The target is a Roadblock/LAMTOR2 domain-containing protein from unclassified Chloroflexota, possibly just one domain of it. All structures and binding outcomes here come from computation, not measurement.

Target sequence: MALETTPVSIGITPELGSTEPWGILMEMGRLGGVATLVAFATGDASLYFSTGGGVIGGVTHENVVRAARHFVSTAQGYTDRMETVTTTPLPDPGKVRFYLLMPQGILAAKADEEALGKRRHELSPLFYAGQEVITELRLISEQRSRPN

Starting design: MKKKYIILILDREKSSISVKTASSLEELREALRNLPFKEILNKKVIDKVIDYVEENGLDNSPIEIARYKNGSKLEKIVFLILLQ

Folding the sequences together gives this model.
Amino acid sequence: MALETTPVSIGITPELGSTEPWGILMEMGRLGGVATLVAFATGDASLYFSTGGGVIGGVTHENVVRAARHFVSTAQGYTDRMETVTTTPLPDPGKVRFYLLMPQGILAAKADEEALGKRRHELSPLFYAGQEVITELRLISEQRSRPN
Amino acid sequence: MKKKYIILILDREKSSISVKTASSLEELREALRNLPFKEILNKKVIDKVIDYVEENGLDNSPIEIARYKNGSKLEKIVFLILLQ
């Protein structure tokens, strides 16, 4: 089974609680690949591209930490709009998949990126919270990649 | 509070996201050893991960401990997260 169904006690991590997410993935389908945003409740975040490369954040970047924590916290408000899943397919081009990492399993939702971006989807606020994490990661990537 | 290690596996070749847990370094070593990723999580890599965690801890920050590319395609990423 790809998901833990609670062979480990849910109460082992009391700081996060048994109903609080510890992270979220936002995967965005593109022609030729997938972009995957990973954010954790600790404020760490990273952006990966299936074609190679990516941006690793870190808890020393306060804007990334703030955005990542907000993203995870926002996602907790959408658990009733998500389904428990045991498979986690990659999104097709133009599609977005959210995977919310819960102590007891993975919740998922999917949507068209165009609808999310035009604020015509119930998950649009979650999508924009994820976009803010990506924005902050891109800013630190541009600083790191410029020669001094 | 007992330490809890969380292993997050993104296996995009198989389109899966998996989570494993361990409550000690010995359980963590065994969990990593049992993963079907011997090419990227061989004994040498696992020993380095365990030594790192033992010497430094993880401050609840995730550590990317492995990734695998097939050509230019990123197929597997493994994270280790410590929750206290």

The starting design, an 84-residue minibinder, lays its strands against the target's sheet. Binder Ile6, Leu8 and Val19 rest on target Trp22, and binder Pro62, Phe79 and Ile81 on target Phe40. Binder Ile17 meets target Leu25, Thr88 and Tyr99. Each design modifies the incumbent, the best design so far. Below, residues are the binder's unless marked as the target's.

## Design 1

Problem: Can a variant with asparagine in place of Arg12 and isoleucine in place of Leu74 out-bind the incumbent?

Solution: No, it is predicted to fall far short, with no reliable pose. Loop residue Arg12 forms a salt bridge with target Glu27, which neutral asparagine cannot reproduce. Leu74 touches target Tyr48 and pairs backbones with target Ser50. Either substitution could be responsible.

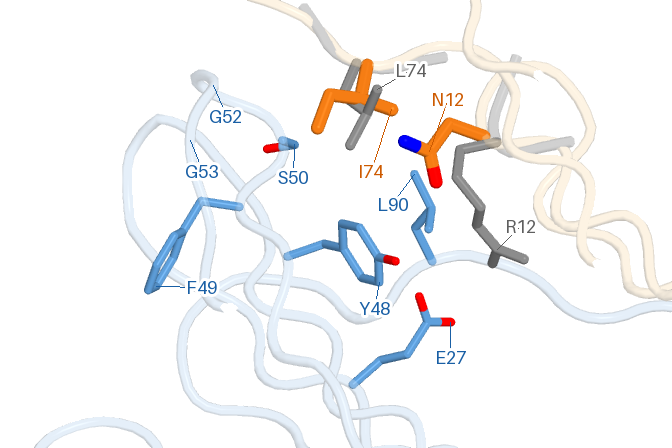
Asn12 and Ile74 overlaid on the earlier pose near target Glu27, Tyr48 and Ser50, with old side chains gray, new ones orange and target residues blue. Each close-up shows one of several predicted models, with close polar atoms joined by dashes; the text counts only contacts that most of the models share.

## Design 2

Problem: What is the net effect of threonine in place of Lys4, tryptophan in place of Pro62 and tyrosine in place of Ser72?

Solution: A net loss in predicted binding, and an uncertain pose. In the incumbent, Lys4 touches target Thr13, Ser72 grazes target Thr51 and Gly52, and Pro62 sits against target Phe40 and Asp44. Bulky rings may crowd the latter two sites.

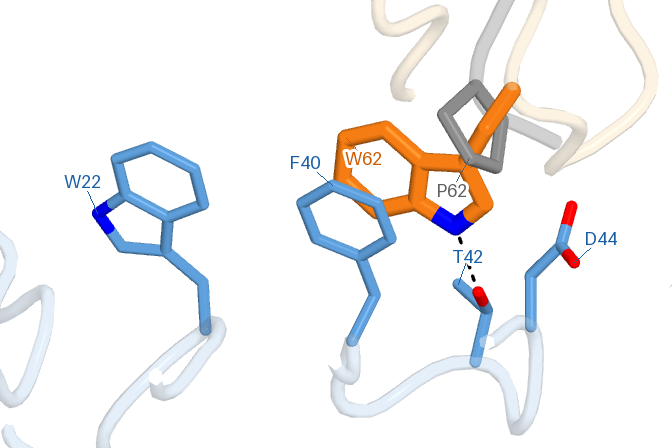
Tryptophan in place of Pro62, with target Phe40 and Asp44.

## Design 3

Problem: How does a variant with alanine in place of Pro62 and isoleucine in place of Leu74 compare with the incumbent?

Solution: It outperforms it in predicted affinity, so both substitutions stay. Ala62, on the third strand, keeps proline's contacts and adds a backbone hydrogen bond to target Asp44, plausibly because alanine has the amide hydrogen proline lacks. The pose shifts: Ile74 trades target Tyr48 and Ser50 for Gly52, Phe79 gains target Val38, and Ile17 loses its backbone bond to target Thr88.

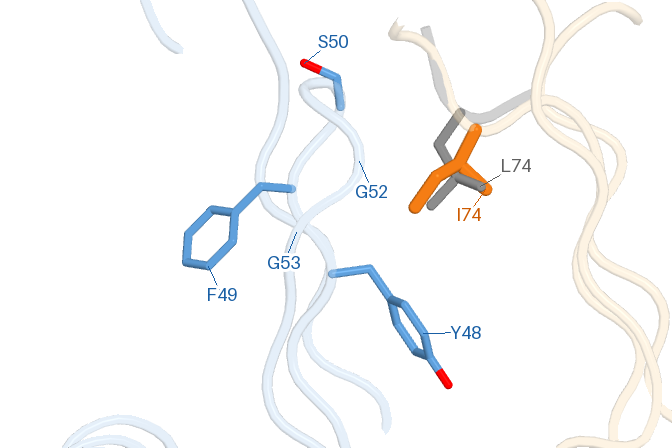
Isoleucine in place of Leu74, with target Tyr48, Ser50 and Gly52.

## Design 4

Problem: True or false: lysine in place of Arg12 and aspartate in place of Ser15 would boost affinity.

Solution: False; predicted affinity drops sharply, and no dependable pose emerges. Arg12 pairs with target Glu27 and leans on target Leu90, while Ser15 bonds through its backbone to target Thr88. Lysine keeps the charge but may miss arginine's reach and broad hydrogen-bonding tip.

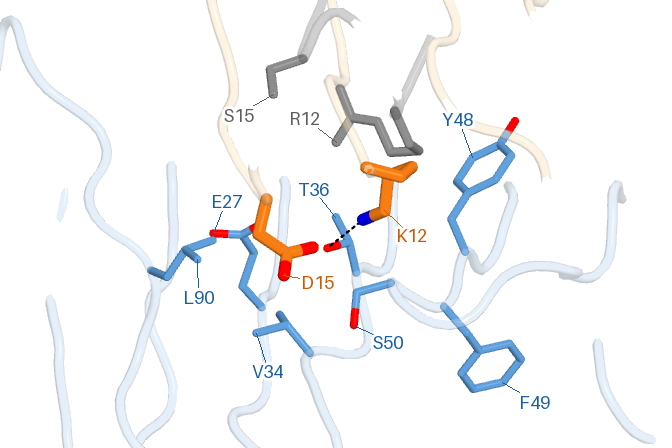
Lys12 and Asp15, with target Glu27, Thr36 and Leu90.

## Design 5

Problem: Do valine in place of Ile6 and aspartate in place of Ser15 bring about stronger binding?

Solution: No, modelled binding weakens. The pose shifts, yet Val6 still rests on target Trp22, and Asp15 keeps the bond to target Thr88 while adding contact with target Pro89. These contacts leave the loss unexplained.

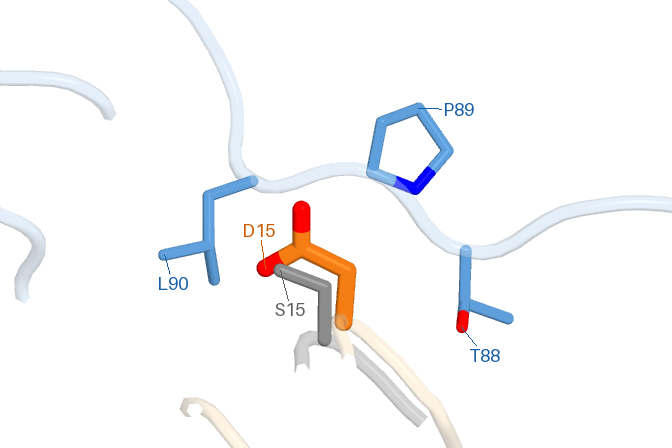
Aspartate in place of Ser15 near target Thr88 and Pro89, with the old binder overlaid on the new pose.

## Design 6

Problem: Can a variant with methionine in place of Ile6 and arginine in place of Lys14 out-bind the incumbent?

Solution: No, it falls far short in the prediction and has no trustworthy pose. Loop residue Lys14 has no lasting target contact, so suspicion falls on position 6, where long, flexible methionine may fit target Trp22 less well than a branched side chain.

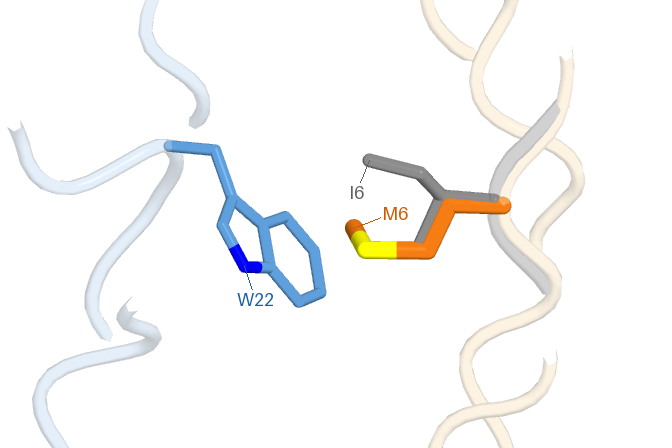
Methionine in place of Ile6, overlaid on the earlier pose beside target Trp22.

## Design 7

Problem: What is the net effect of valine in place of Ile6, glutamate in place of Ser15 and lysine in place of Ser16?

Solution: A net gain in predicted binding; all three are carried forward. Val6 stays on target Trp22. The backbone bonds from both serines to target Thr88 disappear, and Lys16 only brushes it, but Ile17 recovers its own bond there. Glu15 lies against target Leu90 and hydrogen-bonds to its backbone. Since Design 5 also has Val6, the difference between them lies at positions 15 and 16, perhaps in glutamate's longer reach.

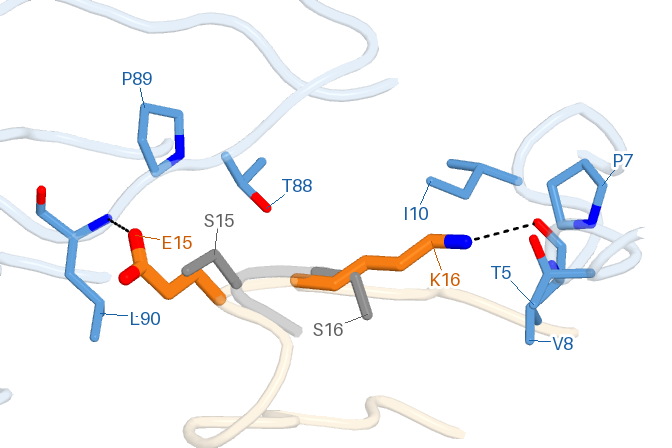
Glu15 and Lys16, with target Thr88, Pro89 and Leu90.

## Design 8

Problem: How does a variant with alanine in place of Ile17, alanine in place of Ser72 and glycine in place of Leu83 compare with the incumbent?

Solution: Its predicted affinity is far lower, and its pose is unresolved. Ile17 nestles among target Leu25, Thr88, Tyr99 and Ile106, Ser72 hydrogen-bonds to the backbone of target Thr51 and Gly52, and Leu83 covers target Trp22. Trimming all three probably sacrifices both hydrophobic packing and a polar contact.

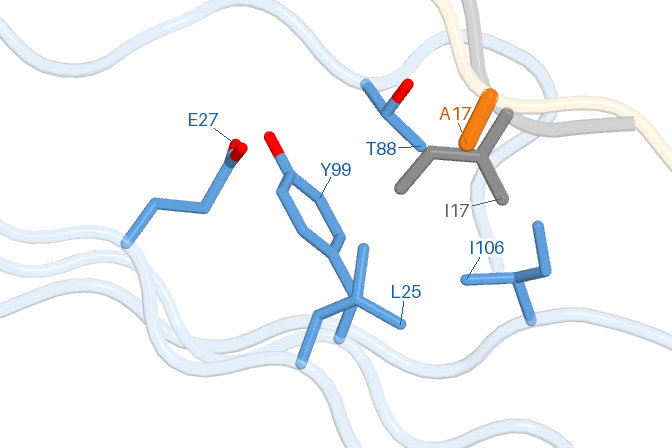
Alanine in place of Ile17, with target Leu25, Thr88, Tyr99 and Ile106.

## Design 9

Problem: True or false: leucine in place of Ala62 and methionine in place of Ile77 would boost affinity.

Solution: False; computed affinity falls steeply, without a credible pose. Leucine may be too large for Ala62's spot against target Phe40 and Asp44, though methionine could also disturb Ile77's contact with target Tyr48.

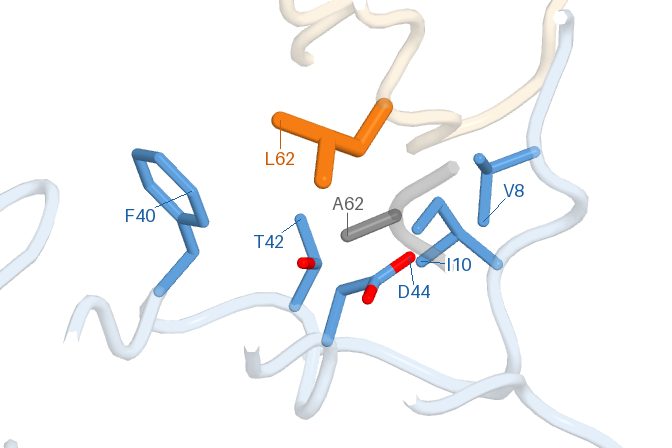
Leucine in place of Ala62, with target Phe40, Thr42 and Asp44.

## Design 10

Problem: Do lysine in place of Arg67 and methionine in place of Phe79 bring about stronger binding?

Solution: No, predicted binding weakens and the pose shifts. Lys67 loses arginine's contact with target Tyr48. Phe79 spans target Val38, Phe40 and Tyr48, whereas Met79 keeps only Phe40. Flat side chains appear to suit this aromatic patch.

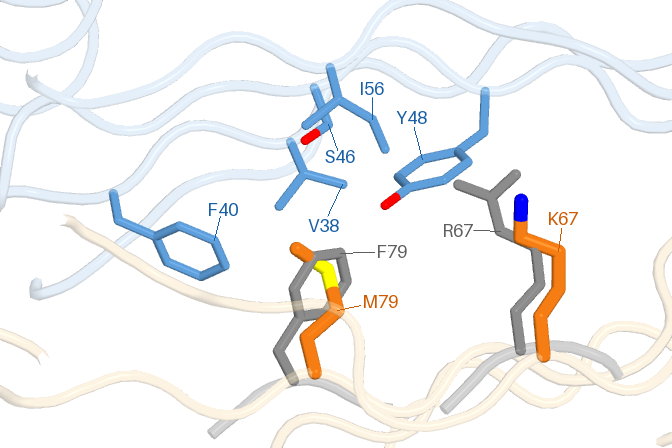
Met79 and Lys67, with target Val38, Phe40 and Tyr48.

## Design 11

Problem: Can a variant with isoleucine in place of Glu15, serine in place of Asn60 and asparagine in place of Ala62 out-bind the incumbent?

Solution: No, it is predicted to fall far behind, with no clear pose. Isoleucine's side chain cannot make Glu15's hydrogen bond to target Leu90, and asparagine puts a larger, polar group beside target Phe40. Asn60 only skims target Thr42, so it probably matters less.

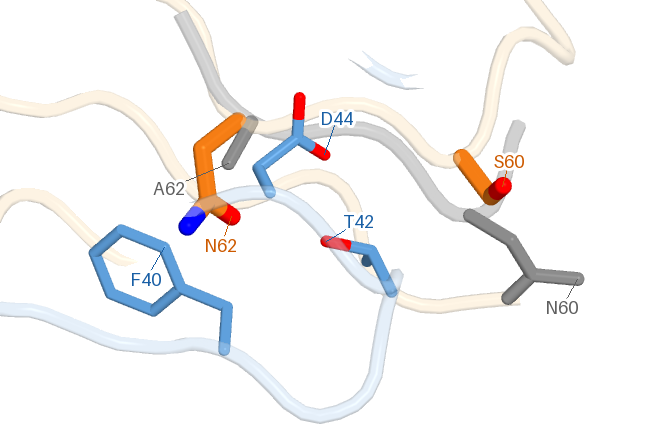
Asn62 and Ser60 overlaid on the earlier pose near target Phe40, Thr42 and Asp44.

## Design 12

Problem: What is the net effect of arginine in place of Ile63 and isoleucine in place of Val78?

Solution: A net gain in modelled binding, making this the incumbent. Neither strand position steadily touches the target before or after, but Ile81 gains contact with target Trp22. The benefit may be indirect, through the seating of the binder's sheet.

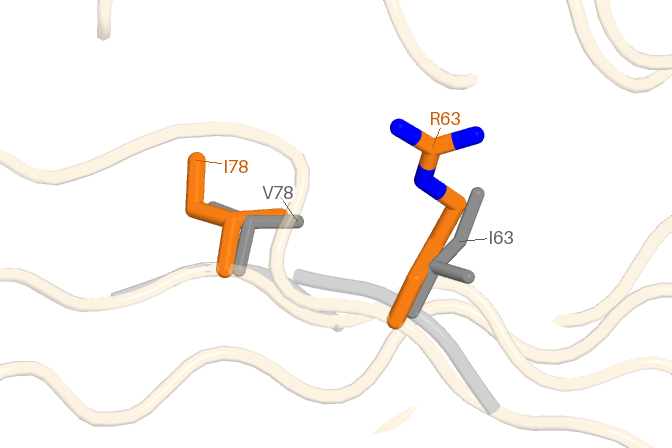
Arg63 and Ile78, with no target residue near enough to draw.

## Design 13

Problem: How does a variant with proline in place of Ile17 and glutamate in place of Ile81 compare with the incumbent?

Solution: It falls far short in predicted affinity and docks differently. Pro17 loses isoleucine's hydrophobic cluster and backbone bond to target Thr88, merely grazing target Val38. Glu81 leaves target Trp22 and Phe40, hydrogen-bonding to target Tyr48 but approaching the like charge of target Glu27. Both changes plausibly undermine the hydrophobic interface.

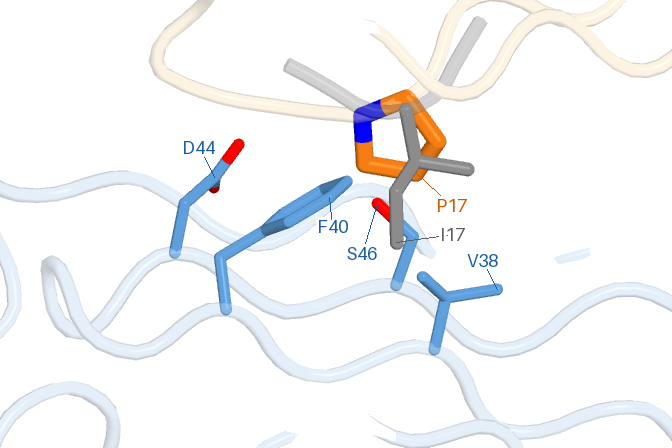
Proline in place of Ile17 near target Val38 and Phe40, with the old binder overlaid on the new pose.

## Design 14

Problem: True or false: isoleucine in place of Leu8 and phenylalanine in place of Gln84 would boost affinity.

Solution: False; predicted affinity goes far down. Leu8 bridges target Trp22, Phe40 and Leu101, while Ile8 reaches only Phe40, suggesting that side-chain shape matters here. Phe84 loses glutamine's faint contact with target Pro14 and Glu15. The shifted pose also breaks Ser72's bond to target Thr51 and Ile74's contacts with target Ser50 and Gly52.

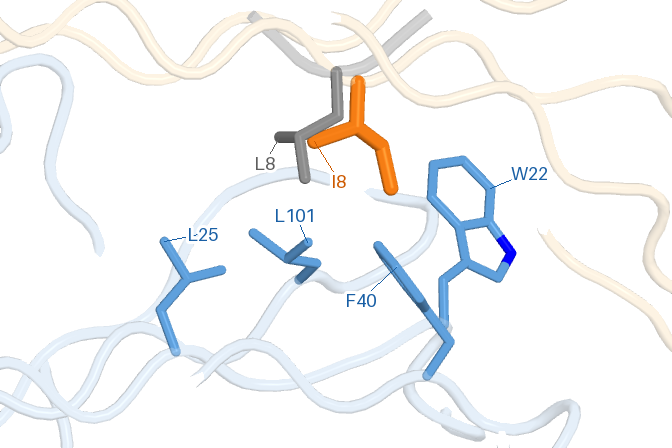
Isoleucine in place of Leu8, with target Trp22, Phe40 and Leu101.

## Design 15

Problem: Do aspartate in place of Glu15, glutamate in place of Lys16 and leucine in place of Ile77 bring about stronger binding?

Solution: No, computed binding weakens greatly. Asp15 still touches target Leu90 but, perhaps too short to bond with it, makes a backbone bond to target Thr88 instead. Glu16 still brushes target Thr88, and Leu77 stays on target Tyr48. The pose shifts, pulling Ile74 off target Ser50 and Gly52.

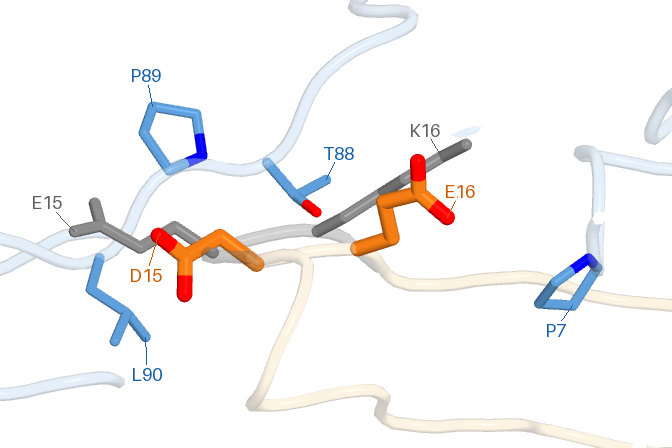
Asp15 and Glu16, with target Thr88, Pro89 and Leu90.

## Design 16

Problem: Can a variant with serine in place of Ala62 and glycine in place of Phe79 out-bind the incumbent?

Solution: No, it is predicted to fall far short, and its pose is unreliable. Glycine removes the ring covering target Val38 and Phe40, probably a greater disruption than serine's added hydroxyl near target Phe40 and Asp44.

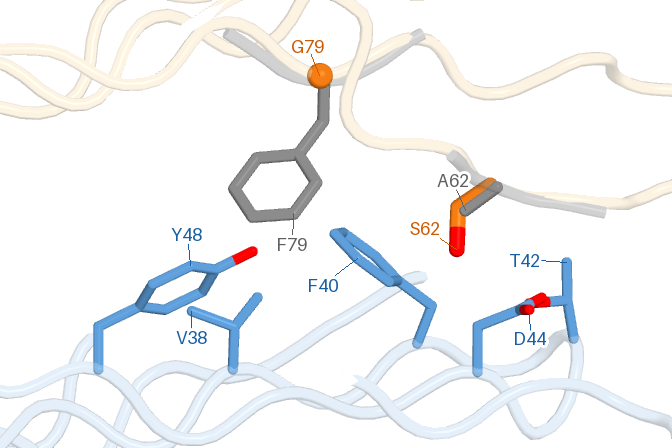
Ser62 and Gly79 overlaid on the earlier pose near target Val38, Phe40 and Asp44.

## What the target wants

Design 12 is the best overall, with a confidently modelled interface and predicted binding far better than the start's. It carries Val6, Glu15, Lys16, Ala62, Arg63, Ile74 and Ile78.

Final design: MKKKYVILILDREKEKISVKTASSLEELREALRNLPFKEILNKKVIDKVIDYVEENGLDNSAREIARYKNGSKIEKIIFLILLQ

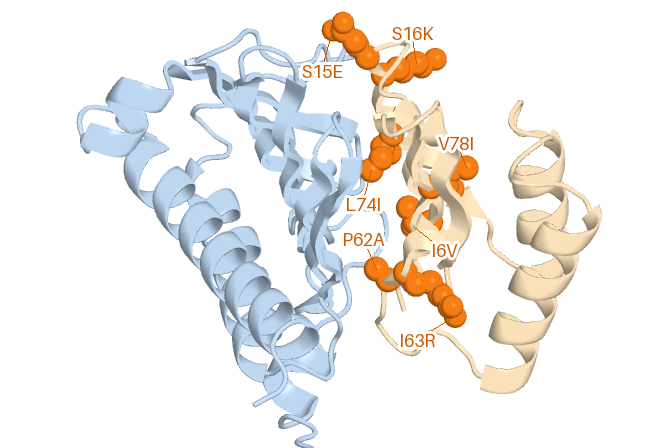
The final complex, with the target pale blue, the binder pale orange and side chains that differ from the start as orange spheres.

The predictions favor a hydrophobic strand face: Val6, Leu8, Val19, Ile81 and Leu83 around target Trp22, aromatic Phe79 over target Val38 and Phe40, Ile77 on target Tyr48, and Leu10 and Ile17 by target Leu25. Around it, they favor Arg12 pairing with target Glu27, Glu15 reaching target Leu90, and small Ala62 offering its backbone to target Asp44. Further backbone bonds join Ile17 to target Thr88, and Ser72 and Ile74 to the target's Ser50–Gly52 stretch.

They disfavor shrinking the hydrophobic anchors, proline at 17, charge at 81, bulky or polar residues at 62, aspartate at 15, and even close replacements for Leu8 or Arg12. Because every design combines substitutions, these single-position preferences remain inferences.